# Reading an antibody interface on a 2Fe-2S protein

The target is a 2Fe-2S iron-sulfur cluster-binding protein from Cyanophyceae, and the binder is an antibody Fv.

Target sequence: MSVNIKFVLPSGETFLLSGEEGESLLQLKQSYPSELNDLECACEGSLACSTCHVIVDKIHYPMTGEISDEENDMLDLAPKVTATSRLGCQVKLTKQLEGAIFTIPSNNRNTSLSSR

Starting design: VH: EVKLVESGGGLVQPGGSLRLSCATSGFILFRRKFAWVRQPPGKALEWLAFISLKGGPDTTDYSASVKGRFTISRDNSQSILYLQMNTLRAEDSATYYCARASYSSRAAKYWGQGTLVTVSA VL: QVLMTQTPLSLPVSLGDQASISCRSSQSLLDSNGKNLAEWYLQKPGQSPKLLIYKNSKKFSGVPDRFSGSGSGTDFTLKISRVEAEDLGVYYCFQSYYGPSTFGGGTKLEIK

This is the structural model for those sequences.
């Protein structure tokens, strides 16, 4: 039921957070808004932005579920995309993700505002 | 805009080799899956080779007709997909297409214009 | 390797007719999630193939509503409710479930 995961922030700070099976990382951000402030999620899961971009550790990336072409199209526009990048709103917690590490990229998924 | 452009086709003798290139733009190459498909003149489409994502299991898959002779690969830094064709035979004469496959179904959503390979003495 | 058998090989029609093309696979294409991993392509004369239908029933972007895919398991059908001149060409079914993937032999849609 409960799944423990780790977030690594752009600052290097880390949080070990607990979510429920079936919750997305967007829903997790909504439960931990202070800890996950750097995970913007501006389009609230509509696949209209890339601001919920996370980098998944190599061990757990295959366990994050299938990526749709729509998600990949949005990631084509995101900065600093890696081979294990996902949009967090599309990643749902499962027992297989116990101990997974999600890194929030340090840079500019949005335009001018992110440079402050 | 998604774009795929094949090149490297031409005339080659039996037993020879060619490397086809597929230049891509409008998307991030290393996050996509690709296929090569050929069509002999006046004949049906034939699926040849598939390459999976870098970052997950690096998986390739080949039709029996080309396995061991052809190799699909990619250069992510240059956004180019390749098909290395060795030990060419007359029956390999065809138009060769590269295509970007869907992540979930391997359906080929975007295709290049094709490049002609003719294997003849 | 999975064999995809298309019928008919040639389908002469008048403009405005309904057209129906059948494809049979040698193995079931139904996955564990209830999805049929069958596709349909159209190749117009002198052009590259274009995707019409994926996962048996989903239309690719820009595909007219007159195209529909149906069937399950081993038997699949592409229907065109009102054939237009732009629909002429060769139709291929395709399976994407088993490696290596395979095309059907093609069906030429042509004017009577």
């Amino acid at each position: 039921m409960s799944v423990n995961i780790k977030f690594v922030l752009p600052s290097g700070e880390t949080f070990l957070l607990s979510g429920e099976e079936g919750e997305s990382l967007l829903q997790l951000k909504q439960s931990y808004p202070s800890e996950l402030n750097d995970l913007e999620c501006a389009c609230e899961g509509s696949l209209a932005c890339s601001t919920c971009h996370v980098i998944v550790d190599k061990i757990h990336y295959p366990m994050t579920g299938e990526i749709s072409d729509e998600e990949n199209d949005m990631l084509d526009l995101a900065p600093k995309v890696t081979a294990t990048s996902r949009l967090g709103c599309q990643v749902k917690l499962t027992k297989q993700l116990e101990g997974a590490i999600f890194t929030i990229p340090s840079n500019n998924r949005n335009t001018s505002l992110s440079s402050r | 805009e998604v774009k795929l452009v094949e090149s490297g086709g031409g005339l080659v003798q039996p037993g020879g080799s060619l490397r086809l290139s597929c230049a891509t733009s409008g998307f991030i190459l290393f996050r996509r899956k690709f296929a090569w498909v050929r069509q002999p003149p006046g004949k049906a489409l034939e699926w040849l080779a598939f390459i999976s994502l870098k970052g997950g299991p690096d998986t390739t898959d080949y039709s029996a007709s080309v396995k061991g002779r052809f190799t699909i690969s990619r250069d992510n830094s240059q956004s180019i997909l390749y098909l290395q064709m060795n030990t060419l035979r007359a029956e390999d004469s065809a138009t060769y297409y590269c295509a970007r496959a869907s992540y979930s179904s391997r359906a080929a959503k975007y295709w290049g214009q094709g490049t002609l390979v003719t294997v003849s003495a | 390797q999975v064999l995809m058998t298309q019928t008919p090989l040639s389908l002469p029609v008048s403009l405005g007719d309904q057209a129906s093309i059948s494809c049979r696979s040698s193995q079931s294409l139904l996955d564990s999630n209830g999805k049929n991993l069958a596709e349909w392509y159209l190749q117009k004369p002198g052009q590259s193939p274009k995707l019409l239908i994926y996962k048996n029933s989903k239309k690719f972007s820009g595909v007219p509503d007159r195209f529909s895919g149906s069937g399950s398991g081993t038997d699949f059908t592409l229907k065109i409710s009102r054939v237009e001149a732009e629909d002429l060409g060769v139709y291929y079914c395709f399976q994407s479930y088993y490696g290596p993937s395979t095309f059907g032999g093609g069906t030429k849609l042509e004017i009577k």

Every structure and binding effect here is a computed estimate that only experiments could confirm. Binder residues carry H: or L: for the heavy or light chain, target residues have no prefix, and numbering runs sequentially along each chain.

The starting design sits on the target through two heavy-chain loops. In CDR-H1, H:R32 forms salt bridges with the helical aspartates D69, D73 and D76, while H:I28, H:F30 and H:R31 cover the neighbouring loop around V81. In CDR-H3, H:R100 pairs with D73, H:S102 and H:K109 engage D69, and H:Y103 lies against E66 and I67.

Each mutant is made from the best design so far, called the reference, and compared with it.

## CDR-H3 and the stretch around D69

H:Y103 packs against E66 and I67, and its backbone hydrogen-bonds to D69. Is H:Y103S beneficial, detrimental or neutral?

Beneficial, by a large predicted margin, so this mutant becomes the reference. The serine keeps the backbone bond, nestles against I67, S68 and D69, and adds hydrogen bonds to D69 and N72, although H:S102 loses its bond to D69. A compact side chain probably brings its hydroxyl to polar partners that the long tyrosine overshoots.

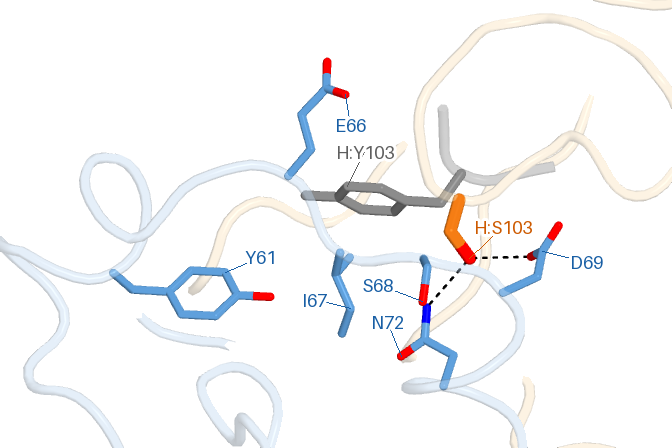
H:Y103S near E66, I67, S68, D69 and N72, with the old side chain gray, the new one orange and target residues blue. These views use one predicted model apiece and draw its polar contacts as dashes; the text follows the consensus of the predictions, so the two can differ.

In this reference, H:R100 only grazes D69 and D73, and H:S104 rests on E66. Does H:R100N/H:S104T improve or worsen binding?

It worsens predicted binding greatly, and no reliable pose emerges. Losing a positive charge near the aspartates could be responsible, but this mutant cannot separate the two swaps.

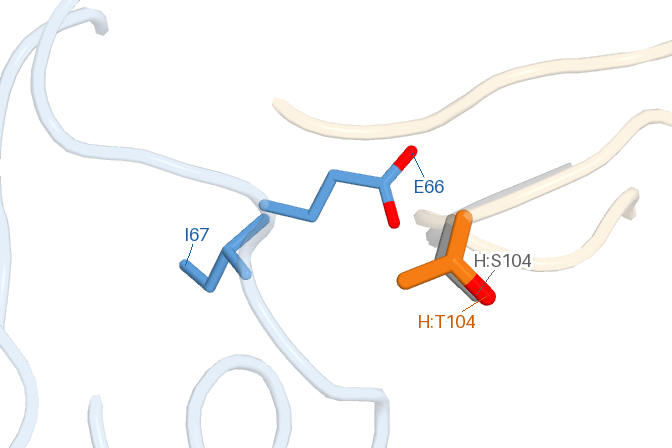
H:S104T beside E66 and I67.

## CDR-H1 and the acidic helix

H:F27 makes only glancing contact with D76. If H:F27I were built, would it beat the reference?

Probably not; it is predicted to fall far short, with no dependable placement on the target. So faint a contact does not explain the loss. The phenyl ring may instead support the shape of CDR-H1.

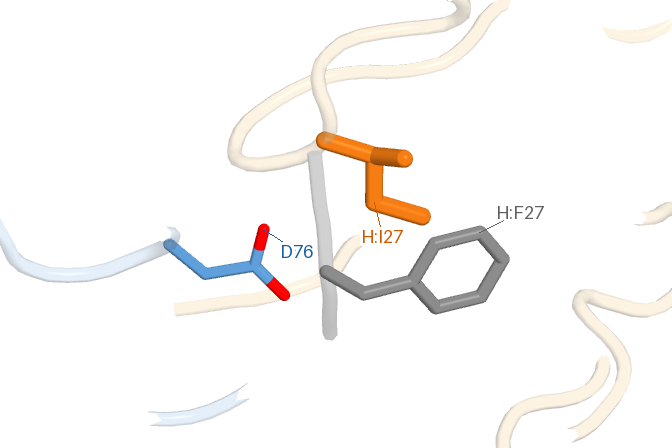
H:F27I near D76.

H:G26 just brushes D76, while H:K109 forms a salt bridge with D69. Does H:G26Y/H:K109L reduce affinity?

Yes, predicted affinity drops sharply and the pose becomes uncertain. Leucine cannot make the salt bridge, and tyrosine lacks glycine's backbone freedom. Either might be the cause.

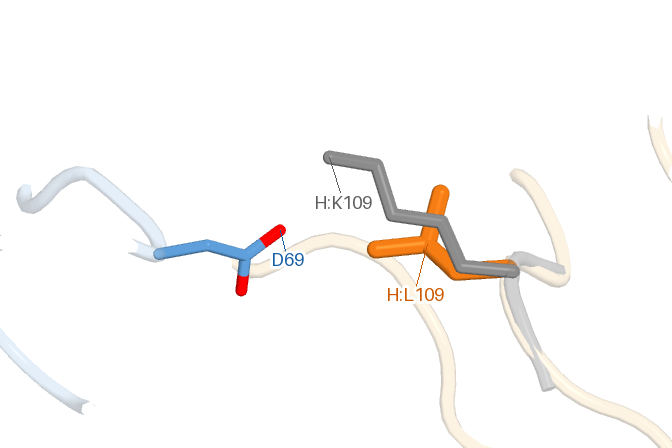
H:K109L near D69, overlaid on the reference pose.

H:F30 lies across V81, T82 and A83. After H:F30Y, does the antibody bind more or less avidly?

Apparently neither; predicted binding is about the same, and the reference keeps phenylalanine. Tyrosine still covers T82 and A83 but trades packing on V81 for a hydrogen bond to its backbone. The exchange seems roughly even.

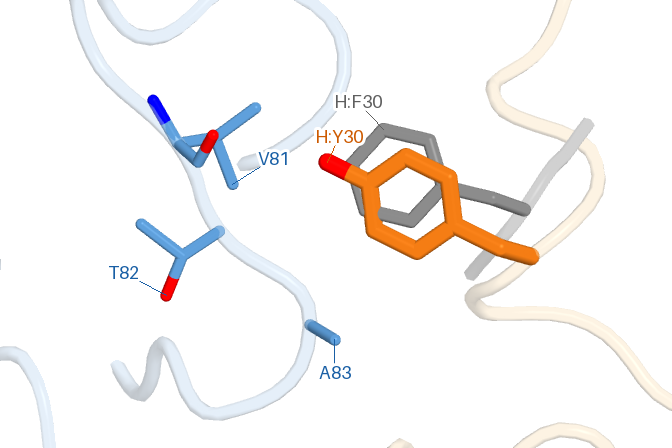
H:F30Y against V81, T82 and A83.

H:R31 hydrogen-bonds to N72 and the backbones of T82 and S85. H:R32 bridges to D69, D73 and D76, and also packs on N72 and bonds to its backbone. Would you call H:R31A/H:R32Y beneficial, detrimental or neutral?

Strongly detrimental in the prediction, which finds no trustworthy pose. Arginine combines reach, positive charge and several hydrogen-bond donors, a combination neither replacement offers. Removing both probably dismantles the polar centre of the interface, though their separate shares are unknown.

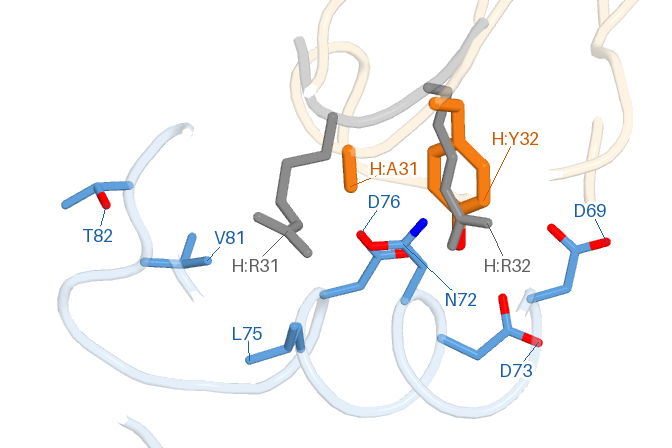
H:R31A/H:R32Y overlaid on the reference pose, near D69, N72, D73, D76 and T82.

H:F27 skims D76, and H:K109 pairs with D69. Does H:F27Y/H:K109F improve binding or worsen it?

It makes modelled binding much worse, leaving no convincing pose. Both mutants that replace H:K109 with a hydrophobic residue fare badly, consistent with D69 favoring a charged partner. Each carries another swap, however, and here the added hydroxyl could disturb CDR-H1.

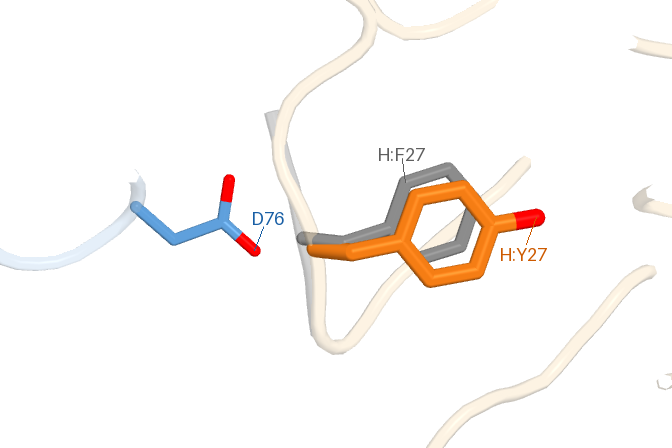
H:F27Y near D76, overlaid on the reference pose.

## The rim near E66

H:S52, in CDR-H2, has no lasting contact with the target, and H:S104 rests on E66. Would H:S52D/H:S104T outdo the reference?

Most likely, yes. Predicted binding is plainly better, and both swaps join the reference. H:D52 stays clear of the target, H:T104 still packs on E66, and H:S103 loses its packing on I67. These contacts do not account for the gain, and neither swap can take sole credit. Threonine's acceptability here does suggest that H:R100N was the trouble in the earlier pair.

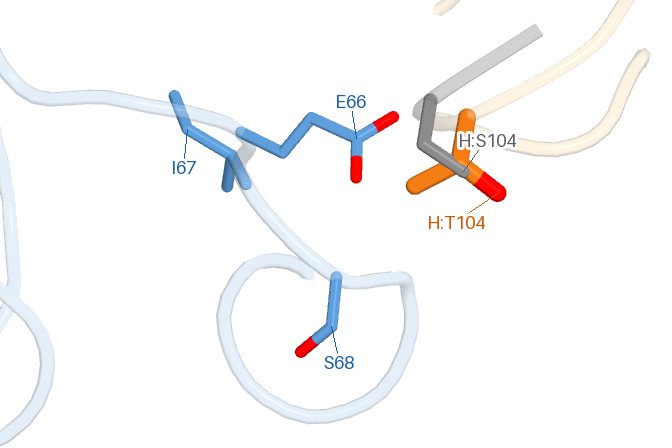
H:S104T alongside E66, I67 and S68.

H:F27 remains at the fringe of D76, while H:S103 packs on D69 and hydrogen-bonds to D69 and N72. Does H:F27Y/H:S103T weaken binding?

Yes, the computed loss is large, with no settled pose. Threonine keeps a hydroxyl, but its methyl group may crowd a close fit. H:F27Y is also suspect, since it appears in another poor mutant.

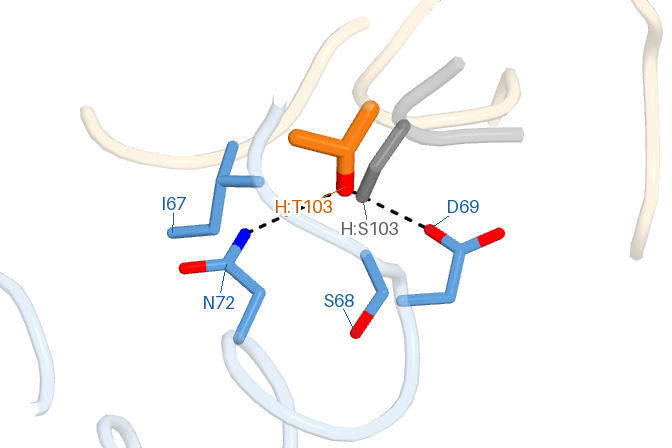
H:S103T near I67, S68, D69 and N72.

H:T104 sits against E66. With H:T104K, is the target held more or less tightly?

Much less tightly, the model suggests. Lysine might be expected to pair with the glutamate, but it packs on S68 instead. H:S103 gains a bond to the backbone of D69 and loses the one to N72. The long side chain probably unsettles a spot that accommodates serine or threonine, so a nearby opposite charge is no guarantee of a salt bridge.

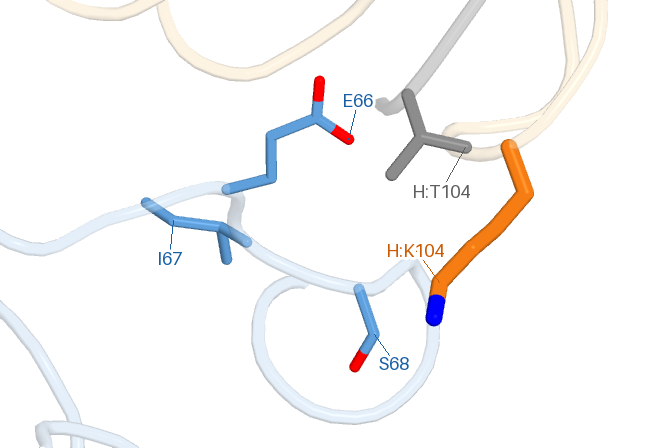
H:T104K beside E66, I67 and S68.

## CDR-H1 and its neighbouring loops

H:R31 bonds to N72 and the backbones of T82 and S85, while H:K54 lightly touches Y61. Is H:R31V/H:K54N helpful, harmful or neutral?

Very harmful to predicted binding, and the pose is unresolved. Valine's side chain cannot donate hydrogen bonds, making the lost arginine the likelier cause, although H:K54N may contribute.

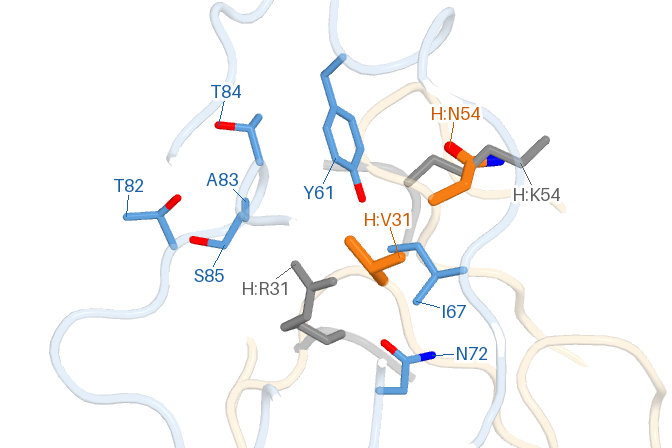
H:R31V/H:K54N near Y61, N72, T82 and S85.

H:R32 engages D69, N72, D73 and D76, and H:G55 passes close to Y61, A83 and T84. Can you tell whether H:R32Y/H:G55K improves or worsens binding to the target?

It worsens binding severely, according to the prediction, and the antibody shifts on the target. H:Y32 keeps only the packing on N72, and H:K55 finds no regular partner. H:R100 gains a salt bridge to D76 and H:K109 one to D73, but H:I28 lets go of D76 and H:F30 of T82. The new bridges apparently cannot replace an arginine centred among the aspartates, though H:G55K may also drive the shift.

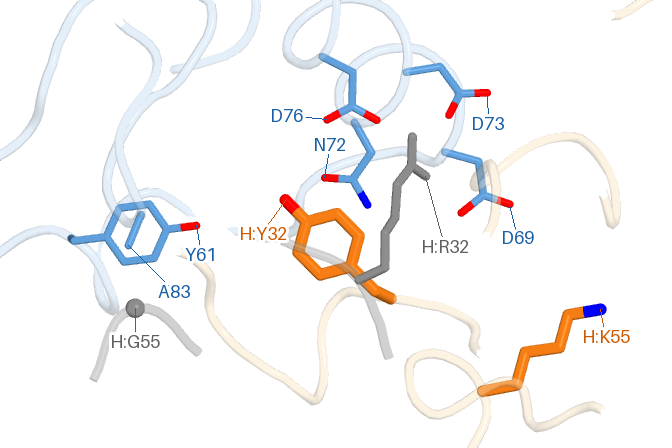
H:R32Y/H:G55K with Y61, D69, N72, D73, D76 and A83.

H:I28 packs on D76 and V81 and bonds to D76 through its backbone, while H:L29 has no steady target contact. Would H:I28L/H:L29F bind better than the reference?

Most likely, yes; the predicted gain is clear, and both swaps are kept. H:L28 preserves the isoleucine's contacts, and H:F29 stays off the target. Elsewhere, H:R31 now packs on V81, H:S102 regains its bond to D69, and H:K109 adds packing on D69. The pair may seat the loops better, but their individual roles are untested.

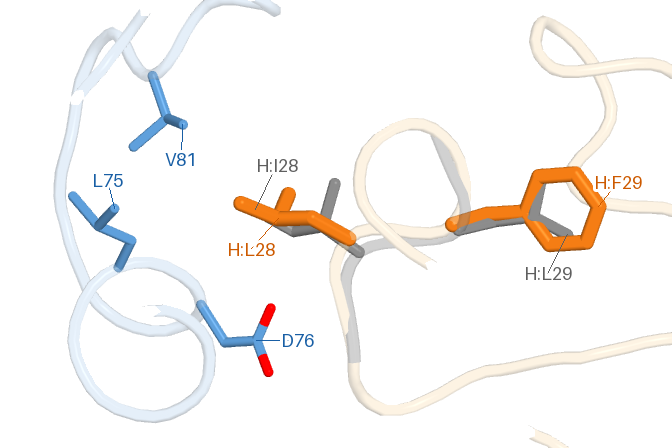
H:I28L/H:L29F near L75, D76 and V81.

H:R31 now touches V81 as well as bonding to N72, T82 and S85, and H:S102 bonds to D69. Does H:R31G/H:S102A lower affinity?

Yes, it lowers computed affinity steeply, and no credible pose remains. Both swaps remove hydrogen-bonding side chains. An earlier reference does well without the H:S102 bond, which points toward the lost arginine without proving it.

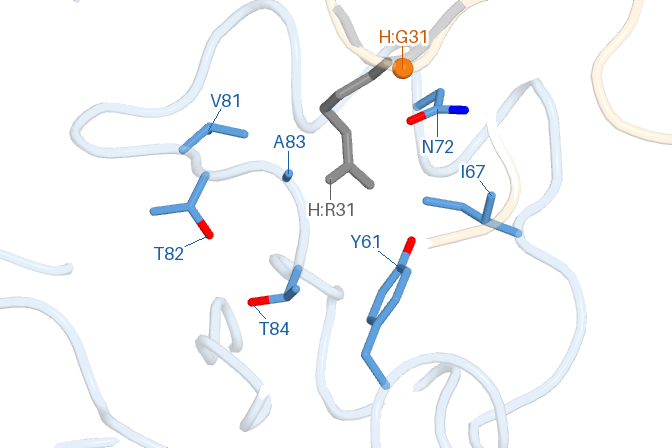
H:R31G overlaid on the reference pose, near N72, V81, T82 and A83.

## What this target asks of a binder

The best design carries H:I28L/H:L29F/H:S52D/H:Y103S/H:S104T. It is predicted to bind far better than the start, with a confidently modelled interface.

Final design: VH: EVKLVESGGGLVQPGGSLRLSCATSGFLFFRRKFAWVRQPPGKALEWLAFIDLKGGPDTTDYSASVKGRFTISRDNSQSILYLQMNTLRAEDSATYYCARASSTSRAAKYWGQGTLVTVSA VL: QVLMTQTPLSLPVSLGDQASISCRSSQSLLDSNGKNLAEWYLQKPGQSPKLLIYKNSKKFSGVPDRFSGSGSGTDFTLKISRVEAEDLGVYYCFQSYYGPSTFGGGTKLEIK

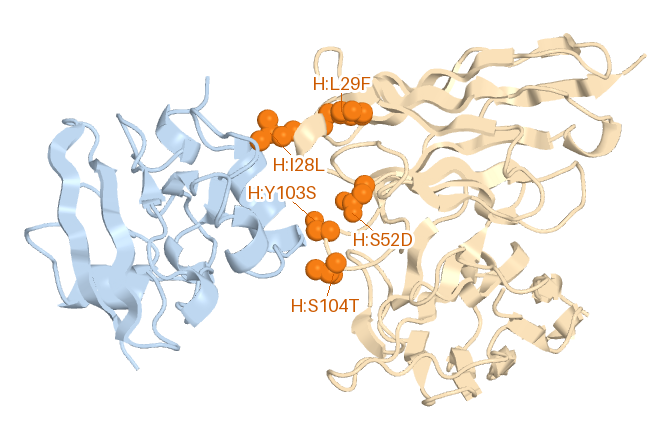
The final complex, with the target pale blue, the binder pale orange and side chains that differ from the start as orange spheres.

The predictions favor positive charge facing D69, D73 and D76, supplied by H:R32, H:R100 and H:K109, with H:R31 reaching N72 and the backbones of T82 and S85. Every mutant that replaces one of these fares much worse, though always with a second swap present.

Near E66 to N72, they favor small hydroxyl side chains: serine at H:103, where a single swap gives the clearest predicted gain, and threonine or serine at H:104. Around V81 to A83, they favor an aliphatic residue at H:28 and accept phenylalanine or tyrosine at H:30. H:F29 and H:D52 are worth keeping with their partner swaps, although neither steadily touches the target.

On this computed evidence, avoid tyrosine at H:103, lysine at H:104, stripping charge from the interface, and replacing H:F27, whose slight contact seems to understate its importance.